# A helix and a sheet against Alistipes TonB

The starting design is a 65-residue minibinder that rests a long helix and the edge of a sheet against its target, the energy transducer TonB from Alistipes.

Target sequence: MQRQVDSLMGPGALTEPRKLILRFVVGKDGRVTPAPKPKYRDEDALEQTVRQAIAAAPAWTPATIDGERVRFGVSMPVAFGPGAAGAEYSDKDAYRVVEVMPKFFGGGLDKFRSWVMAEVRYPSDMLKRGVQGRVVAAFVVDKEGRITMVEILESPHPQFSEAVARVLGRAPRWTPGRQDGALVRVEYTLPVDFKIRSELRFPSGAAGRNRGSSRSY

Starting binder: MEEIKEAIIKFLPELSEKVRKAIEEVKKERKEPEYLKILVEVPPGKQIGPGIVVPSKVNVLVDFN

In silico complex, binder last:
Amino acid sequence: MQRQVDSLMGPGALTEPRKLILRFVVGKDGRVTPAPKPKYRDEDALEQTVRQAIAAAPAWTPATIDGERVRFGVSMPVAFGPGAAGAEYSDKDAYRVVEVMPKFFGGGLDKFRSWVMAEVRYPSDMLKRGVQGRVVAAFVVDKEGRITMVEILESPHPQFSEAVARVLGRAPRWTPGRQDGALVRVEYTLPVDFKIRSELRFPSGAAGRNRGSSRSY
Amino acid sequence: MEEIKEAIIKFLPELSEKVRKAIEEVKKERKEPEYLKILVEVPPGKQIGPGIVVPSKVNVLVDFN
């Protein structure tokens, strides 16, 4: 029992390591709002304390992209309890932003997204039924530049999930990332939009018609 | 529990600047779709209180709408 550290904090007598994912949204005005409470369970005392801390946060300086303020969500796992300090860094942990980012044909995630959008095919059944939506995929670029650990975080239908996963599974190698002179794994999250165009813009003269991919942009 | 709360409140302003800088670095080279997720590096394994450790990675989801 690691009662020494937990007793000093008074966190409800934690005796085992605990990890919570802190989730909050920062609005365009910099206002910090905790993520919604779970629907199907109650939060425990540690979770409530974390929520209260987030809710008490002063406003952040708004972030901008191209001169426009942006809203963004933040997720970070935080370790509580004994042993948390001793295991804080490992080559097994994937990074998300590093000193030298992985490169896809000399570019970053934006270039990779363009490649994915060009390669992904609109599932024919979904196109016939007029189903649209967004897939959000997570993946890791490993130390050899290969895409691994693909996970579909959000999808309107399994057929879209399969289409995206298939393209990710055959992606060309990236140049891996580096941190402190060492090759490292880097995590990415990639949104892929499936939209049906209804205008007369055709890739070969037929836009808004039945196509095998979400876009050939 | 109060120590945990205070440690997190004290840490969030430091995280704020790192996240803002990471987001603003993205804007230079592309037009983003409706959403972009980025990973923000913070100092490795920072201990922000007794038995409270923030990992070296923070996931950020930027909403362009």

The binder's helix runs across the target's Leu46, Ala53, Phe24 and Trp60 to Thr64. Its second and third strands form backbone hydrogen bonds along the target between Arg71 and Ala79.

Every structure here is computed, and every verdict on binding comes from a prediction of the interface, not a measurement. Each mutant is built on, and compared with, the best binder so far, called the template.

## The strands and their connecting loop

What happens with arginine in place of Leu36, leucine in place of both Ile52 and Val53, and isoleucine in place of Val58? The set is predicted to be harmless but no improvement, so the template stays. The pose shifts, and the new leucines reach the target's Val78, Ala79 and Ala87. The branched replacements probably preserve the existing hydrophobic fit, while Arg36 finds no lasting partner.

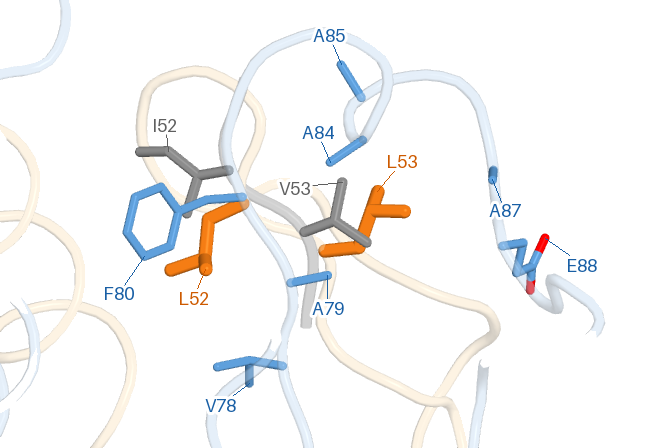
Leucine in place of Ile52 and Val53 near the target's Val78, Phe80 and Ala87, with old side chains gray, new ones orange and target residues blue. Only one of the repeated predictions is pictured each time, with dashes for its possible hydrogen bonds; the discussion ignores those that don't recur across predictions.

Does phenylalanine in place of Leu36 matter? It is expected to make little difference and is not kept. The ring reaches from the first strand to the target's Ile65, which leucine does not, so an added contact need not bring a gain.

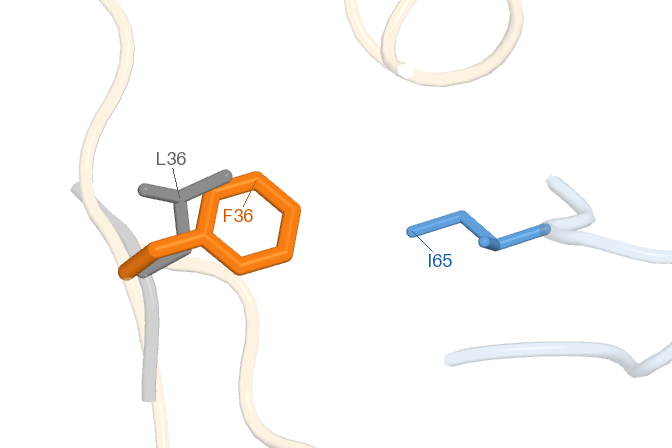
Phenylalanine in place of Leu36 beside the target's Ile65, with the old binder overlaid on the new pose.

What about proline in place of Lys57, in the loop before the third strand? This mutation is expected to help, and it enters the template. Both residues merely graze the target's Pro77, though the binder's Pro55 now meets the target's Val78. The contacts explain little; proline may steady the loop by restricting its backbone.

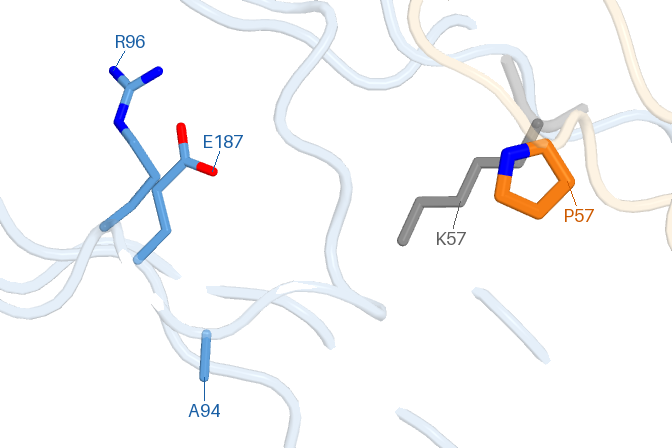
Proline in place of Lys57, shown with the target's Ala94, Arg96 and Glu187.

## Along the helix

How does the helix fare with tyrosine in place of Ile4, valine in place of Ile9, serine in place of Leu12 and alanine in place of Val19? The combination is predicted to be very harmful, and the mutant cannot be placed reliably. The original residues cover a largely hydrophobic track that includes the target's Leu46, Ala53, Phe24 and Trp60. Shrinking three and enlarging the other plausibly spoils that fit.

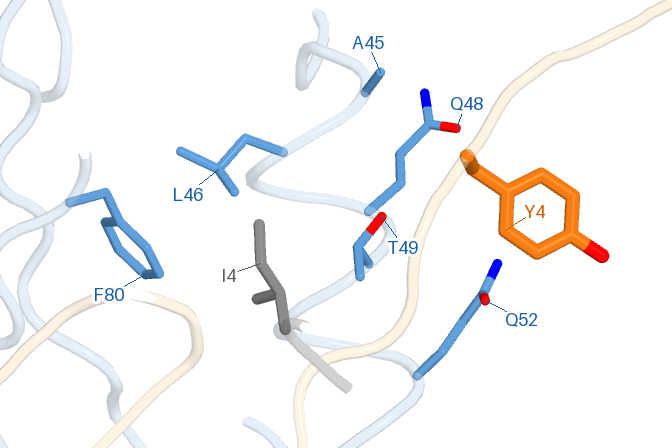
Tyrosine in place of Ile4, overlaid on the template's pose near the target's Leu46, Thr49 and Phe80.

What of leucine in place of Lys5, tryptophan in place of Phe11 and aspartate in place of Glu24? Together they are expected to hurt. Leu5 and Trp11 keep their predecessors' partners. The shorter Asp24 still hydrogen-bonds to the target's Thr64 but no longer nestles against it, a possible cost that this mutant cannot isolate.

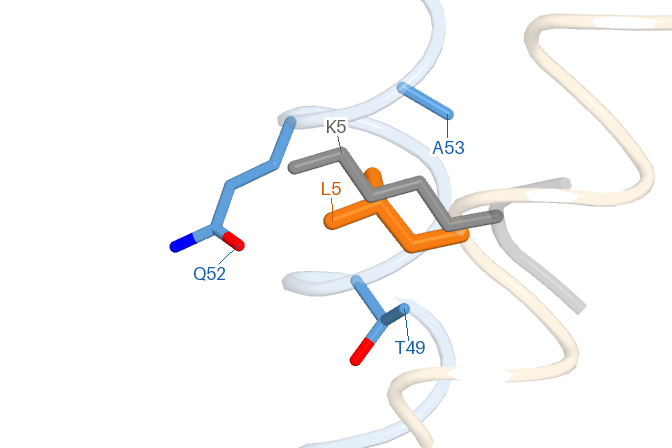
Leucine in place of Lys5 beside the target's Thr49, Gln52 and Ala53.

And lysine in place of Glu24, with isoleucine in place of both Asn59 and Phe64? This mutant's changes are predicted to be harmful. Lys24 loses glutamate's hydrogen bonds to the target's Thr64, and Ile64 only brushes the target's Ile65, where the ring sat snugly. Either loss could matter. Ile59 retains the backbone bond to the target's Ser75.

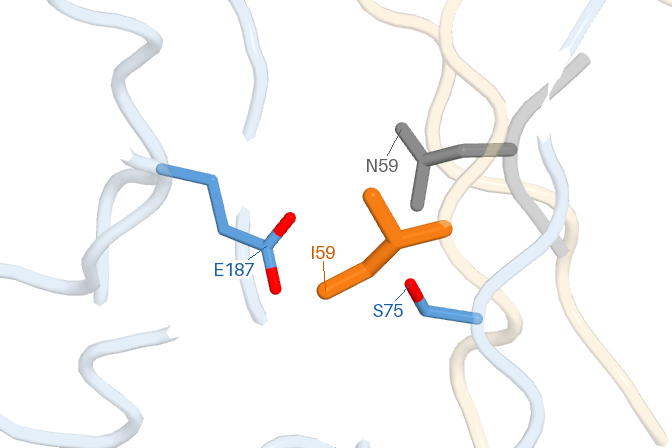
Isoleucine in place of Asn59, with the target's Ser75 and Glu187.

What follows from serine in place of both Ile23 and Tyr35, isoleucine in place of Val42 and valine in place of Ile52? These mutations are expected to hurt. Ile23 fills a hydrophobic patch formed by the target's Ala63, Ile65 and Phe72, which serine trades for a hydrogen bond to the backbone of nearby Thr64. That trade is the likeliest cause, since the other mutated positions neither gain nor lose partners.

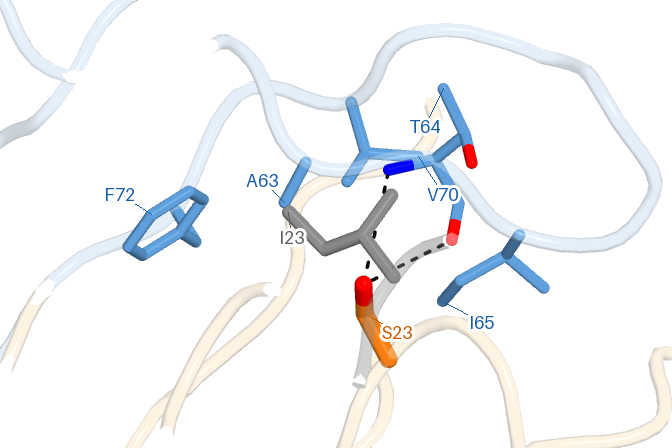
Serine in place of Ile23 among the target's Ala63, Thr64, Ile65 and Phe72.

How does histidine in place of Arg20 do alone? It is predicted to be harmful, so arginine stays. Histidine gains contact with the target's Trp60 and bonds to the backbone of Thr61, but the pose shifts and the binder's Glu24 loses its hydrogen bonds to the target's Thr64. The local gain seems to cost more one helical turn away.

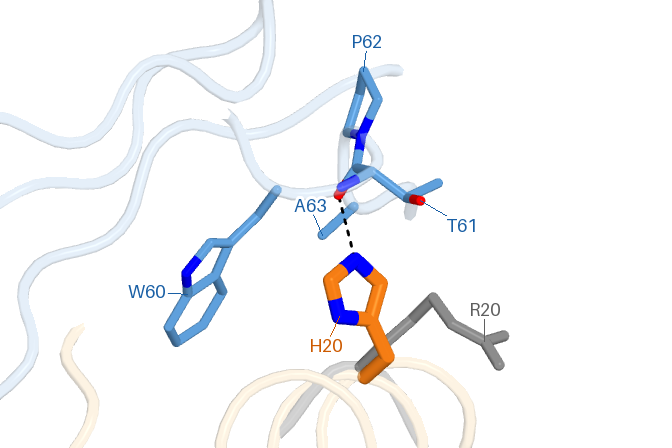
Histidine in place of Arg20 near the target's Trp60, Thr61 and Ala63, with the old binder overlaid on the new pose.

## The sheet's edge

What comes of phenylalanine in place of Pro50, methionine in place of Gly51 and tyrosine in place of Asn59? The trio is expected to hurt. Gly51's backbone bond to the target's Gly81 disappears, and Met51 takes over the target's Phe80 from Ile52. The bond to the target's Ala79 passes from Val53 to Ile52, suggesting that the strand slips by a residue.

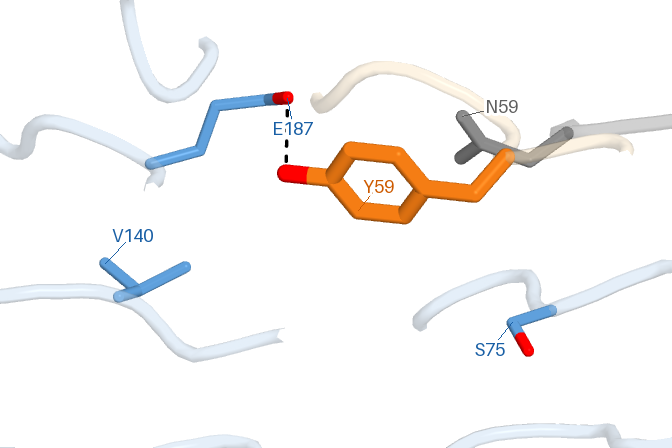
Tyrosine in place of Asn59, with the target's Ser75, Val140 and Glu187.

How about leucine in place of Gly49, lysine in place of Ile52, phenylalanine in place of Val60 and tyrosine in place of Phe64? This set is expected to hurt badly, and no dependable arrangement of the complex emerges. In the template, Ile52 meets the target's Phe80 and Val60 its Phe72. A charge beside one ring and extra bulk beside the other are both plausible culprits.

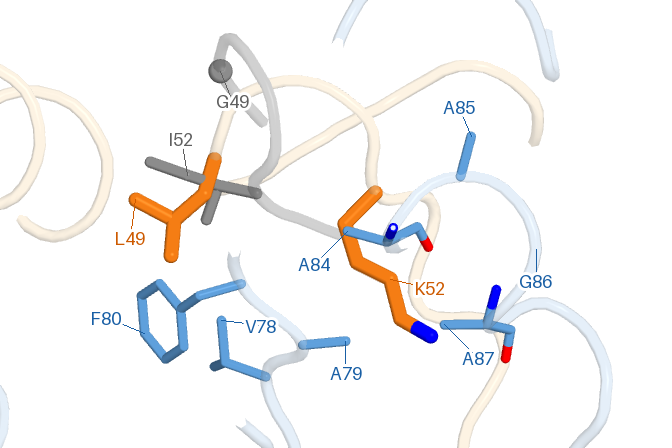
Lysine in place of Ile52 and leucine in place of Gly49, overlaid on the template's pose near the target's Val78, Phe80 and Ala84.

What happens with threonine in place of Tyr35, aspartate in place of Pro50, valine in place of Pro55 and phenylalanine in place of Asp63? The combination is predicted to be helpful, and all four join the template. Unlike proline, Val55 has a backbone NH to donate, and in the shifted pose it hydrogen-bonds to the target's Pro77. Phe63 gives up a salt bridge with the target's Arg71 but still lies against that residue and reaches neighbouring Phe72. Thr35 and Asp50 make no persistent contact.

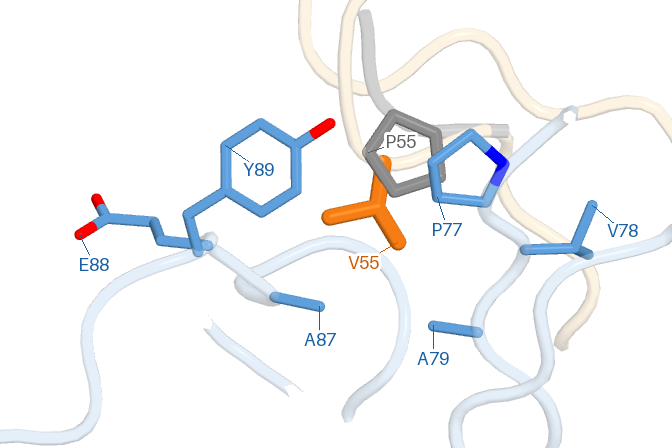
Valine in place of Pro55 near the target's Pro77, Ala87 and Glu88, with the old binder overlaid on the new pose.

## The aromatic patches and their rim

What is the effect of tryptophan in place of Leu12, isoleucine in place of Val19, leucine in place of Val54 and tyrosine in place of Val62? They are predicted to be very harmful. Where leucine meets the target's Phe24, tryptophan also reaches its Val32, Ile54 and Trp60, among others. Yet the pose shifts, and the binder's Ile8, Ile9 and Phe64 lose contacts. The added bulk may pry other parts of the interface loose.

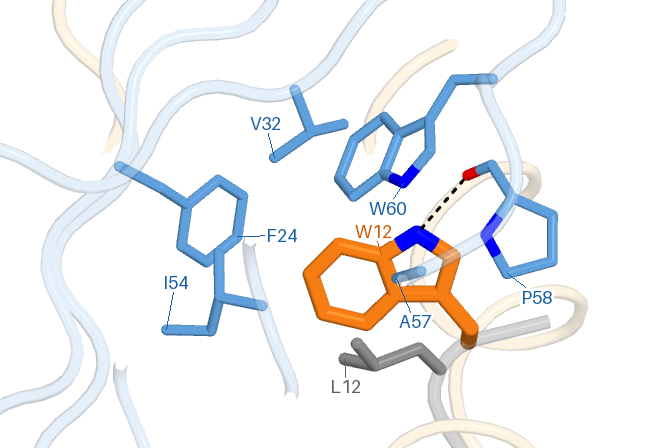
Tryptophan in place of Leu12 among the target's Phe24, Val32 and Trp60, with the old binder overlaid on the new pose.

What if aspartate returns in place of Phe63? The reversal is expected to hurt, so phenylalanine stays. The salt bridge to the target's Arg71 comes back, but close packing with Arg71 and Phe72 goes. This single mutation suggests that covering that surface is worth more than pairing charges, which water competes for.

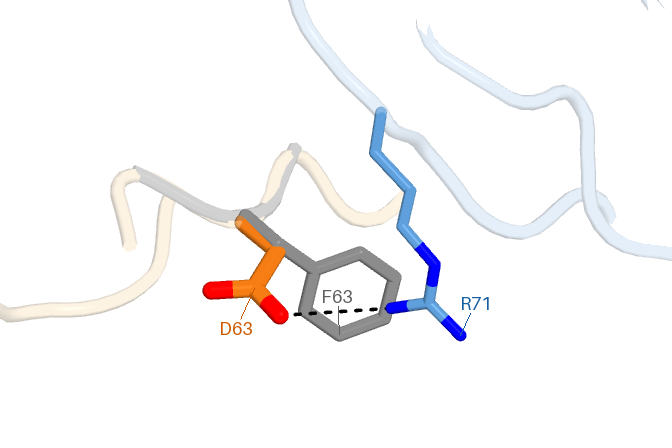
Aspartate in place of Phe63 beside the target's Arg71, with the old binder overlaid on the new pose.

What about glycine in place of Lys28, lysine in place of Pro33 and tyrosine in place of Thr35? These are expected to help, and the mutant becomes the template. Gly28 largely gives up lysine's contacts with the target's Ile65 and Asp66, and Lys33 has no steady partner. As the pose shifts, Tyr35 reaches the target's Met149 and Val62 its Phe72. New packing or a more flexible loop could be responsible.

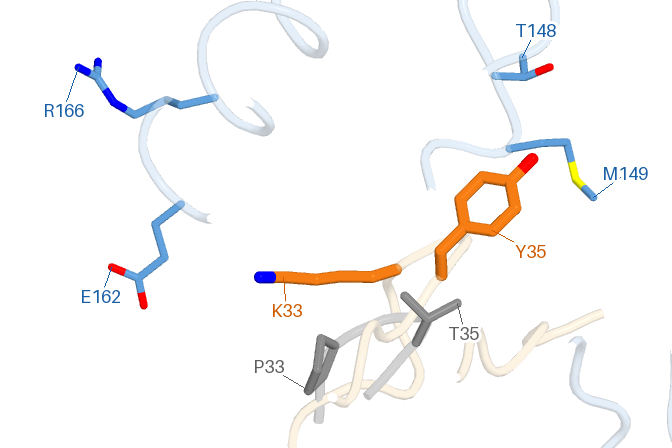
Tyrosine in place of Thr35 and lysine in place of Pro33, with the target's Met149, Glu162 and Arg166.

How does the binder respond to glutamate in place of Ile4, leucine in place of Val19, arginine in place of Glu24 and lysine in place of Leu61? The group is predicted to be harmful. Leu19 gains the target's Val74, but Glu4 loses its Thr49, Lys61 loses its Met149, and Arg24 lacks the hydrogen bonds to its Thr64. Charges at formerly hydrophobic sites may compound the missing bonds.

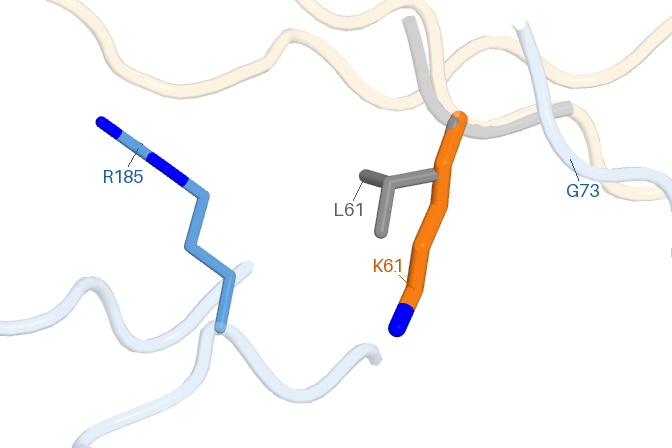
Lysine in place of Leu61 near the target's Gly73 and Arg185, with the old binder overlaid on the new pose.

And histidine in place of Leu12, by itself? It is expected to hurt a great deal. Histidine keeps contact with the target's Phe24, adds its Ala57 and hydrogen-bonds to its Trp60, so lost contacts are not the explanation. Burying a polar ring in this hydrophobic pocket probably costs more than the bond repays.

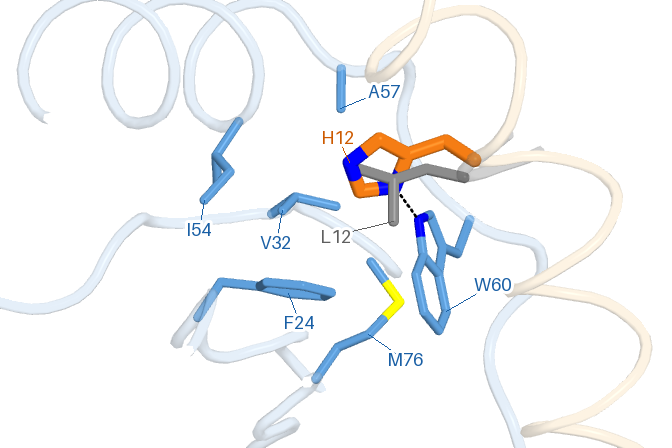
Histidine in place of Leu12 among the target's Phe24, Ala57 and Trp60.

## The whole interface

The best design carries Gly28, Lys33, Asp50, Val55, Pro57 and Phe63, with the original Tyr35 restored. Its interface is confidently modelled, and its predicted binding is far better than that of the start.

Final binder: MEEIKEAIIKFLPELSEKVRKAIEEVKGERKEKEYLKILVEVPPGKQIGDGIVVVSPVNVLVFFN

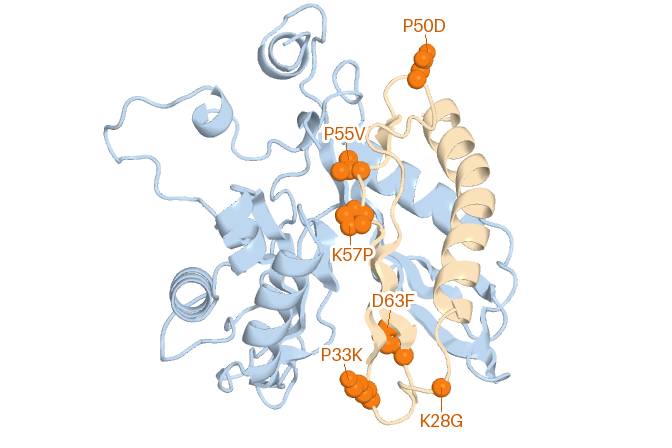
The final complex, with the target pale blue, the binder pale orange and side chains that differ from the start as orange spheres.

On the binder's helix, the predictions favor medium-sized aliphatic side chains at positions 4, 12, 19 and 23, with the clearest evidence for Leu12 against the target's Phe24. They also favor keeping Arg20 and Glu24, the latter hydrogen-bonded to the target's Thr64.

Along the sheet, they favor intact backbone pairing, extended by Val55, with proline at loop position 57. Hydrophobic cover comes from Ile52 on the target's Phe80, Phe63 on its Arg71 and Phe72, and perhaps Tyr35 and Leu61 on its Met149. They weigh against polar or charged residues at the aliphatic sites and against bulk that unseats the helix or strands, even when it adds contacts. Because most mutations come in groups, the firmest preferences are those tested alone: Leu12, Arg20, Pro57 and Phe63.